Scientist: The target is a STAS/SEC14 domain-containing protein from Flammeovirga.

Target sequence: MNKIYTCNAAVIDVTDFPIVTMTCLSENPTHQDIIEFKALKEKVFDKFDTPFVVIDDSSNIKWISSSARAEYGRLLNEHDKRYQNLLRAYFIVAPNKLMKVILNTMNKIFKREIRQYVYDDIDMARSFAELDSEVIKSISNVS

Starting nanobody, numbered sequentially: DVQLQASGGGSVQAGGSLRLSCVASQNLSTIRIVGWYRQVPGSQRERVALIYNTYPDYAGSVEGRFTISRDNAKNSIYLQMNNLKPEDSAVYYCRAFKGGSYWGQGTQVTVSS

Predicted starting complex, target first:
Amino acid sequence: MNKIYTCNAAVIDVTDFPIVTMTCLSENPTHQDIIEFKALKEKVFDKFDTPFVVIDDSSNIKWISSSARAEYGRLLNEHDKRYQNLLRAYFIVAPNKLMKVILNTMNKIFKREIRQYVYDDIDMARSFAELDSEVIKSISNVS
Amino acid sequence: DVQLQASGGGSVQAGGSLRLSCVASQNLSTIRIVGWYRQVPGSQRERVALIYNTYPDYAGSVEGRFTISRDNAKNSIYLQMNNLKPEDSAVYYCRAFKGGSYWGQGTQVTVSS
């Protein structure tokens, strides 16, 4: 069954697998929001057993505190290692400078094992995610 | 920018029903995520229901009692609230996500025991 999964600050949509879309619902996600999102993401992503790609829509975010940024960094570091065998790439929607600065900072602090592509709008992110997913779907049709 | 106008709040006795409406200034057909949130004084705003594309999702406390819907022809989002309880009393806000988040002004719901 196609499903969406939600917590206070996020929606994870798996209805178009192998394209998985995450959307931040909060303009100012708190440290606790990041903890809840991490748990939701693990609950959803741990069930996958074939390759997939992620659209990560952060376009709603206007501010993130230093403690929430630190938690988000830990999340990314852990999840790169956890999912690198199946998660092919993140297609990140980050139209404002805040998220671009945060992502650039994370890339300087630790090695990212999963590829990231950053876009100003979701339509571009989806177009490129769809191209990558065509390869996945071509392989999966043999099974 | 999307402007949202919420209405339909009021006072009702427990067990009663209300239907909230939210009219958008722009075509809702291009908006993937719409929803209803509520807030009591002294608490954070909480999600009540949302629609992702055509797929609705509900907070556990309202599941089975509330129904969210949208009518793209009328640029409107609705919340049908049945079997209302005193703990449902709050200001209800509609929300639309379009490259950012837009909020209605809120409509008060008061449920007396």
């Amino acid at each position: 069954m196609n499903k969406i999964y939600t917590c206070n600050a996020a929606v994870i949509d798996v209805t178009d697998f192998p394209i998985v879309t995450m959307t931040c619902l909060s303009e100012n996600p708190t440290h606790q929001d990041i903890i809840e999102f991490k748990a939701l993401k693990e609950k959803v992503f741990d069930k996958f057993d074939t390759p997939f790609v992620v659209i990560d829509d952060s376009s709603n975010i206007k501010w993130i505190s230093s403690s929430a940024r630190a938690e988000y960094g830990r999340l990314l570091n852990e999840h790169d290692k956890r999912y690198q065998n199946l998660l092919r790439a993140y297609f990140i929607v980050a139209p404002n400078k805040l998220m671009k600065v945060i992502l650039n900072t994370m890339n300087k602090i630790f090695k990212r094992e999963i590829r990231q592509y950053v876009y100003d709008d979701i339509d571009m992110a989806r177009s490129f995610a769809e191209l990558d997913s065509e390869v996945i779907k071509s392989i999966s049709n043999v099974s | 920018d999307v402007q949202l106008q919420a209405s339909g709040g009021g006072s009702v006795q427990a067990g009663g029903s209300l239907r909230l409406s939210c009219v958008a200034s722009q075509n809702l057909s291009t908006i993937r995520i719409v929803g209803w949130y509520r807030q009591v004084p002294g608490s954070q705003r909480e999600r009540v229901a949302l629609i992702y594309n055509t797929y609705p999702d509900y907070a556990g406390s309202v599941e089975g009692r509330f129904t969210i819907s949208r009518d793209n022809a009328k640029n409107s989002i609705y919340l049908q609230m049945n079997n209302l309880k005193p703990e449902d009393s709050a200001v209800y806000y509609c929300r639309a996500f379009k490259g950012g988040s837009y909020w209605g002004q809120g409509t008060q719901v008061t449920v007396s025991s």

Colleague: All structures and binding outcomes here are computed rather than measured, with each outcome resting on an assessment of a predicted interface.

Scientist: What happens when the binder changes from Y to R at position 52, in CDR2?

Colleague: Predicted affinity falls. The aromatic ring gives way to a flexible, positively charged side chain, but neither version has a reliable placement on the target, so contacts can't explain the drop. We keep the starting sequence as the working design.

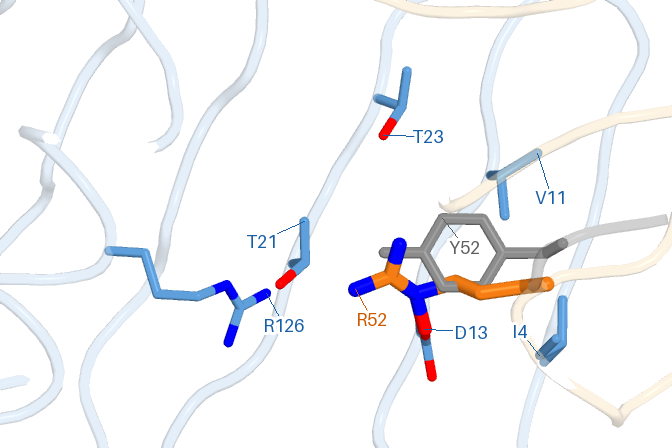
Y to R at position 52 near target I4, V11 and D13, with the old side chain gray, the new one orange and target residues blue. Here and below, any dashes link polar atoms that lie close in one sampled model; the text counts only contacts that most of the models share.

Scientist: And Y to K at position 52, together with F to P at position 97 in CDR3?

Colleague: This mutant also has lower predicted affinity than the start. It removes both rings, and proline restricts the loop's backbone. The binding arrangement remains uncertain, and neither change can be singled out.

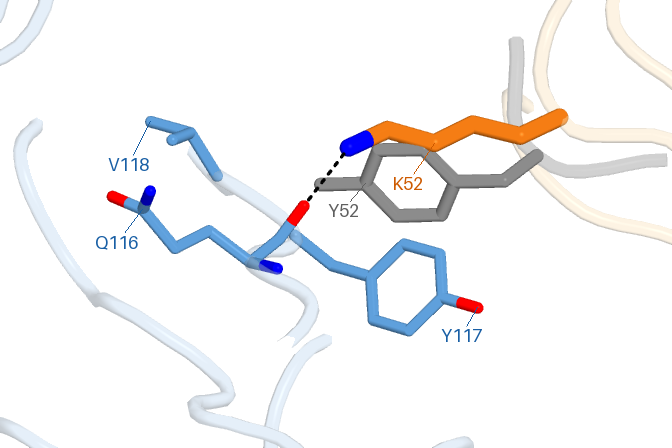
Y to K at position 52, with the old binder laid onto the new pose, near target Q116, Y117 and V118.

Scientist: What about R to N at position 32, in CDR1?

Colleague: Predicted affinity falls relative to the start. The side chain becomes shorter and neutral, but with no dependable pose before or after, I can't tie that to a particular interaction.

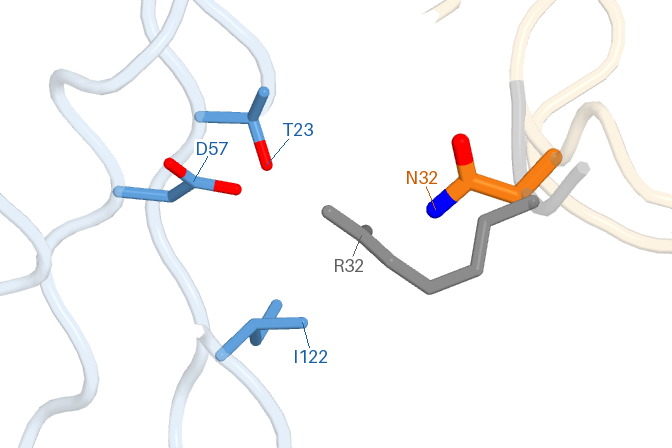
R to N at position 32, with target T23, D57 and I122.

Scientist: How does R to Q at position 95, in CDR3, fare?

Colleague: Predicted affinity rises, and this becomes the working design. The nanobody now has a credible placement, although Q95 itself makes no consistent contact with the target. Removing a long, charged side chain may relieve an unfavorable fit, but that is an inference.

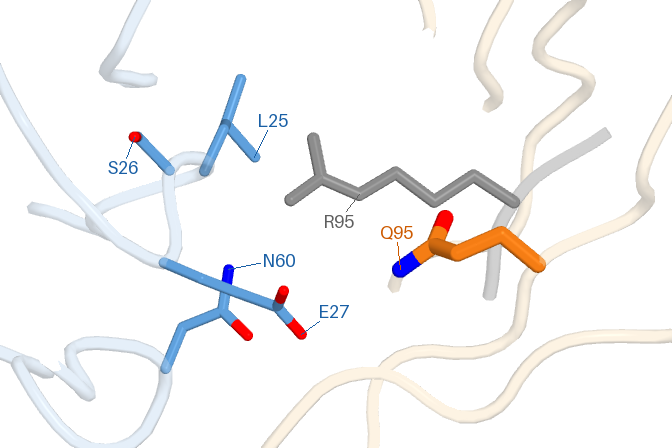
R to Q at position 95, with target L25, S26, E27 and N60.

Scientist: From there, suppose we combine D to T at position 57, in CDR2, with Q to F at position 95.

Colleague: Predicted affinity is much higher, and both changes enter the working design. Binder T57 touches and hydrogen-bonds to target T6, just as D57 did. F95 rests against L25 in a target loop, a natural pairing of hydrophobic side chains that Q95 didn't provide.

The pose also shifts. In the binder's framework, Y37 now lies against target N8 and hydrogen-bonds to its backbone, while Q44 hydrogen-bonds to target T30. Binder I33 loses target T23, binder Y55 loses target K3, and binder R47 gives up a hydrogen bond to the backbone of N8. The new ring is an appealing explanation, but this mutant can't divide the credit between the changes.

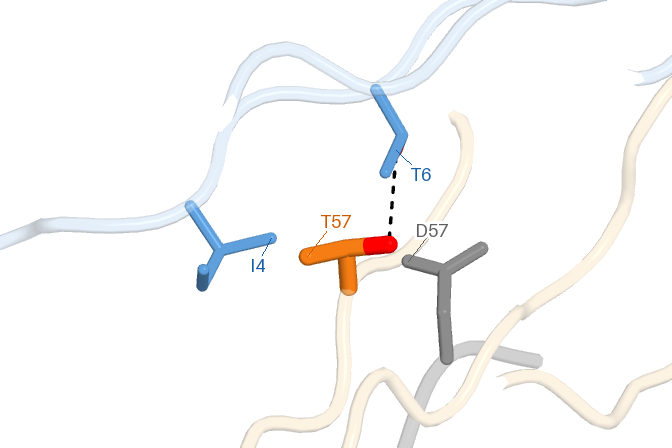
D to T at position 57, with target I4 and T6.

Scientist: With those in place, what does Y to L at position 52 do?

Colleague: It brings a steep fall in predicted affinity. Binder Y52 lies against I4, V11 and D13 on the target's strands and hydrogen-bonds to D13. Leucine retains the hydrophobic contacts with I4 and V11 but loses D13. Binder R32 gains a salt bridge to D13, which evidently doesn't compensate. The site seems to suit tyrosine's combination of a broad nonpolar ring and a polar tip, so Y52 stays.

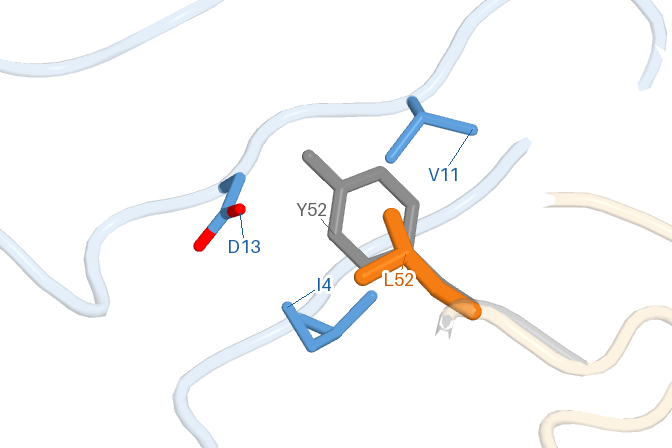
Y to L at position 52, with target I4, V11 and D13.

Scientist: What if we pair F to M at position 95 with F to L at position 97?

Colleague: Predicted affinity is far lower than for the working design. There, both binder rings meet target L25, and F97 also reaches target T23 and N60. The mutant has no trustworthy placement. Since both replacements are hydrophobic, ring shape and rigidity may matter, though we can't tell which change costs more.

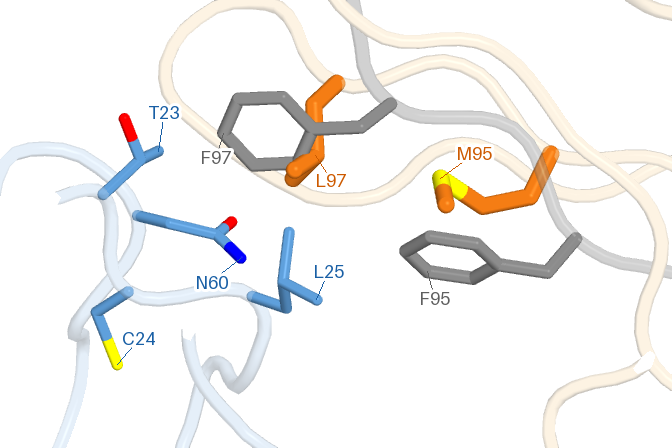
F to L at position 97 and F to M at position 95, with target T23, C24, L25 and N60.

Scientist: And F to N at position 95 alone?

Colleague: Predicted affinity falls sharply. Small, polar N95 has no lasting target contact where F95 met L25. Binder Y37 loses its contact and hydrogen bond with target N8, and binder Q44 its bond to target T30. Binder R32 also comes close to target R126, bringing positive charges together. This isolates position 95 and suggests that its ring helps hold the wider interface in place, so we retain it.

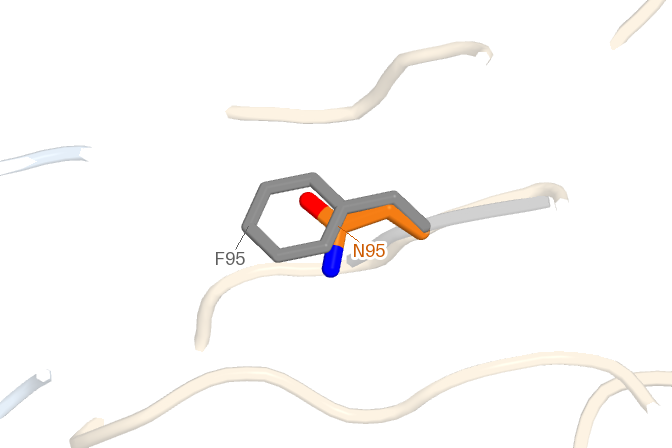
F to N at position 95, with the old binder laid onto the new pose and no target residue close enough to draw.

Scientist: How about Y to R at position 52 with F to I at position 95?

Colleague: The pair has much lower predicted affinity than the working design, and its pose is uncertain. Arginine could in principle pair with target D13, and isoleucine could meet target L25. Yet neither reproduces the flat ring it replaces, and Y52 also served target I4 and V11. Their separate effects remain unknown.

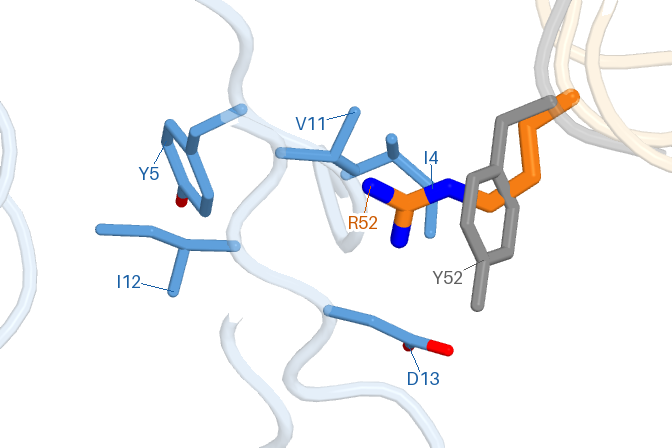
Y to R at position 52, with the mutant laid onto the earlier pose, near target I4, V11 and D13.

Scientist: Take Y to K at position 52 with G to D at position 100, in CDR3.

Colleague: Again predicted affinity falls a long way below the working design's, with no reliable placement. Lysine is probably a poor substitute for the ring against target I4 and V11. Binder G100 only grazed target N60, but aspartate adds bulk and charge while reducing backbone freedom. Either change could be responsible.

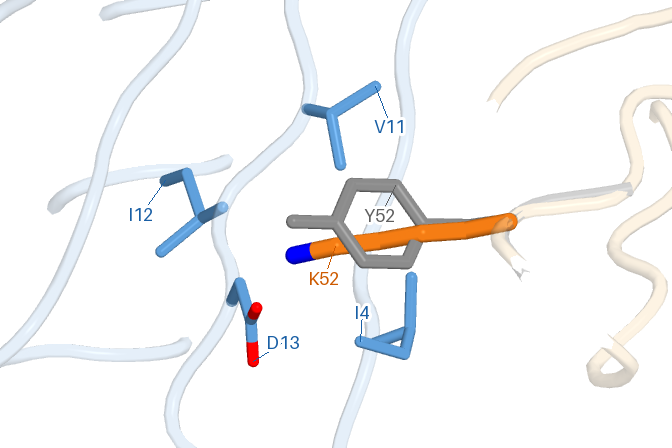
Y to K at position 52, with the mutant laid onto the earlier pose, near target I4, V11, I12 and D13.

Scientist: What comes of L to F at position 50, in CDR2?

Colleague: A large fall in predicted affinity, so L50 stays. It sits against T6 on a target strand, whereas the mutant can't be placed with confidence. Both side chains are hydrophobic, which suggests the larger, stiffer ring doesn't fit the available space.

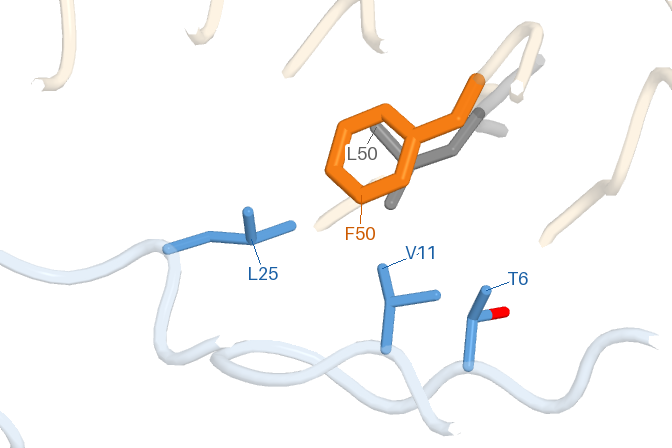
L to F at position 50, with target T6, V11 and L25.

Scientist: And S to Q at position 101, in CDR3?

Colleague: Predicted affinity is far lower than with serine. Binder S101 hydrogen-bonds to target N60 and to the backbone of target L25, and with glutamine the pose becomes doubtful. Glutamine can form hydrogen bonds too, but its longer reach probably misplaces the polar group between these target loops.

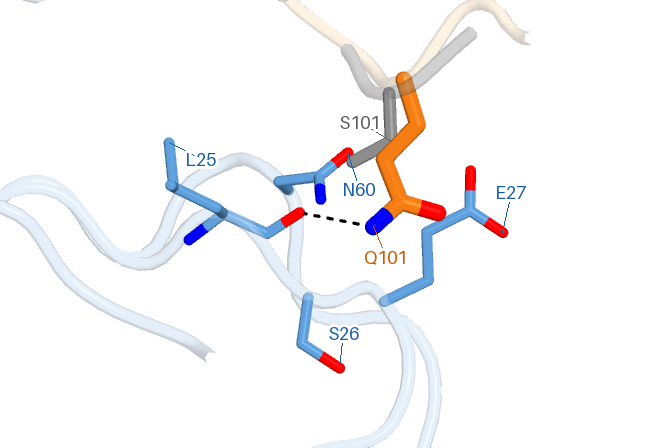
S to Q at position 101, with target L25, S26, E27 and N60.

Scientist: What does Y to E at position 55, in CDR2, give?

Colleague: Predicted affinity rises, and E55 joins the working design. Both tyrosine and glutamate lie against target I4, so the ring appears unnecessary for that contact. No new hydrogen bond or salt bridge appears, and the contacts don't explain the gain.

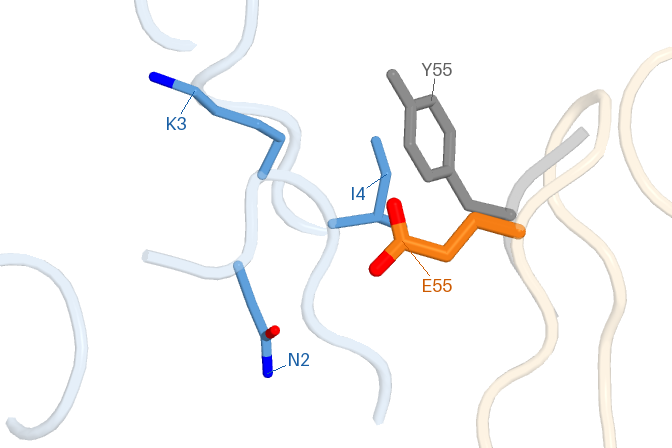
Y to E at position 55, with target N2, K3 and I4.

Scientist: On that background, what about T to A at position 57 with F to M at position 95?

Colleague: Predicted affinity falls heavily. Binder A57 has no hydroxyl to bond with target T6 and only brushes it, while M95 fails to maintain the contact with target L25. Binder Y37 also loses target N8, and binder S101 its bond to the backbone of L25. Separate parts of the interface loosen together, so I can't assign the loss to one change. Neither is kept.

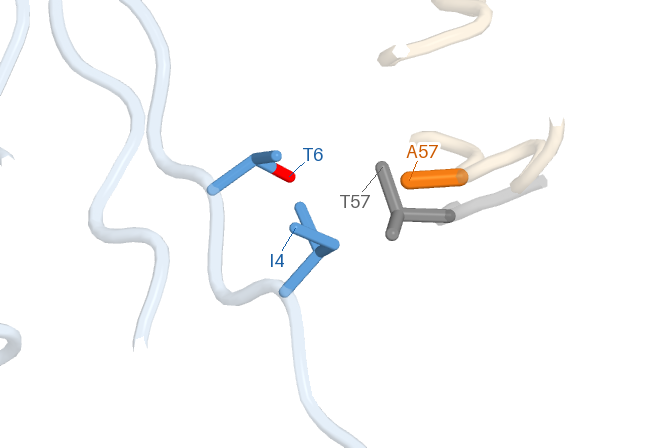
T to A at position 57, with target I4 and T6.

Scientist: Consider T to Q at position 57 with F to V at position 97.

Colleague: Compared with the working design, predicted affinity is much lower. Binder Q57 touches target I4 and T6 but lacks threonine's hydrogen bond. The smaller V97 loses target T23 and scarcely reaches L25 and N60. Binder R47 stops resting against T6, and binder E55 against I4.

There are gains: the backbone of binder G100 hydrogen-bonds to target N60, and binder S101 touches target E27. They apparently don't offset the combined losses.

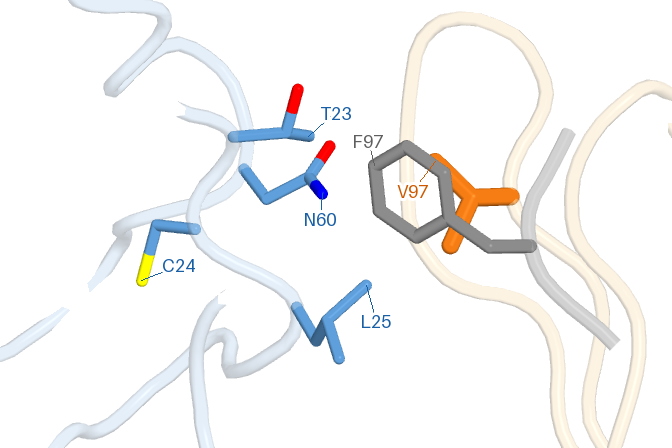
F to V at position 97, with target T23, C24, L25 and N60.

Scientist: What happens with F to W at position 97 alone?

Colleague: Predicted affinity falls substantially, so F97 remains. Tryptophan still lies against target T23 and L25 but loses the contact with N60. Being aromatic seems insufficient here, and the larger ring system may sit less well between the target's strand and loops.

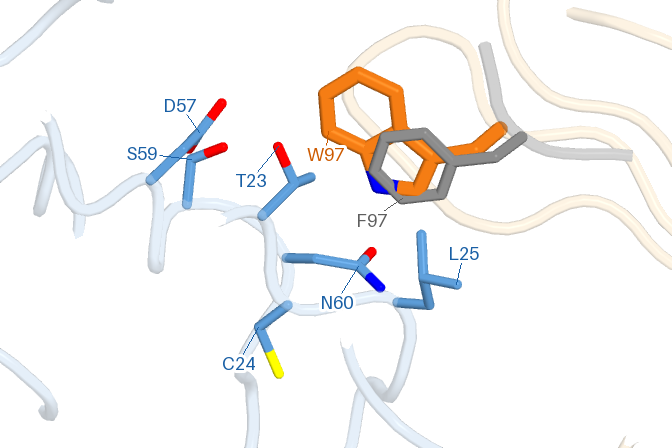
F to W at position 97, with target T23, C24, L25 and N60.

Scientist: And R to W at position 32 together with S to K at position 101?

Colleague: This mutant's predicted affinity is far lower than the working design's, and its placement is unreliable. Binder R32 made only glancing contact with target D13, and tryptophan replaces its charge with a bulky ring. Lysine removes the short hydroxyl side chain that bonded to target L25 and N60. That echoes the glutamine result at position 101, though position 32 may contribute too.

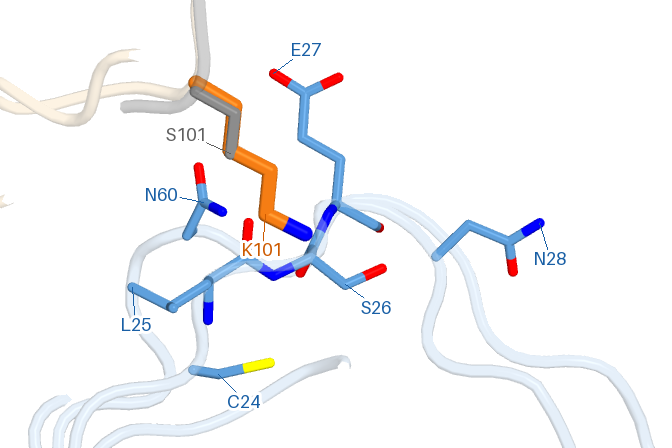
S to K at position 101, with the mutant laid onto the earlier pose, near target L25, S26, E27 and N60.

Scientist: Which design comes out best overall?

Colleague: The one with Y to E at position 55, D to T at position 57 and R to F at position 95, reached by way of Q. Its predicted affinity is far higher than the start's, and its interface is modelled with confidence.

Final sequence: DVQLQASGGGSVQAGGSLRLSCVASQNLSTIRIVGWYRQVPGSQRERVALIYNTEPTYAGSVEGRFTISRDNAKNSIYLQMNNLKPEDSAVYYCFAFKGGSYWGQGTQVTVSS

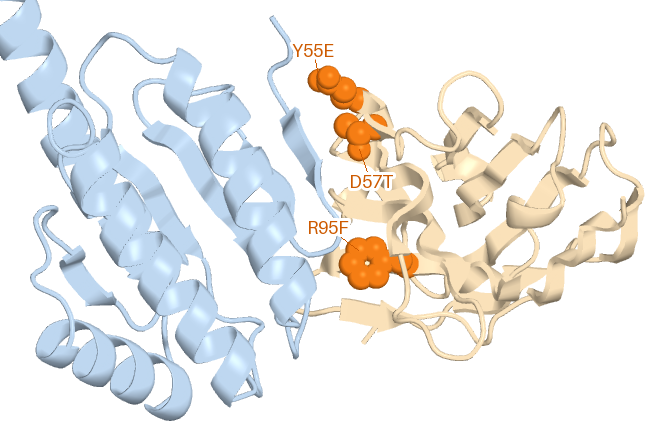
The whole final complex, with the target pale blue, the binder pale orange and side chains that differ from the start as orange spheres.

Scientist: So what does this target want from a binder?

Colleague: The predictions favor phenylalanines at binder positions 95 and 97 against target L25, with F97 extending to T23 and N60. Beside them, they favor a small hydrogen-bonding residue, S101, for target N60 and the backbone of L25.

Along the target's strands, they favor binder Y52 spanning I4, V11 and D13, with L50 and T57 against T6, although position 57 is never changed alone. Glutamate is preferred to tyrosine at position 55, for unclear reasons. The binder's framework contributes as well, though it is never varied: Y37, R45 and R47 hydrogen-bond to target N8, R47 also to T6, and Q44 to T30 and D33.

The predictions argue against giving up the ring at position 52 or 95, enlarging position 50 or 97, and lengthening position 101. Side chains of the same chemical class often fail to substitute, so size and shape appear to matter alongside chemistry.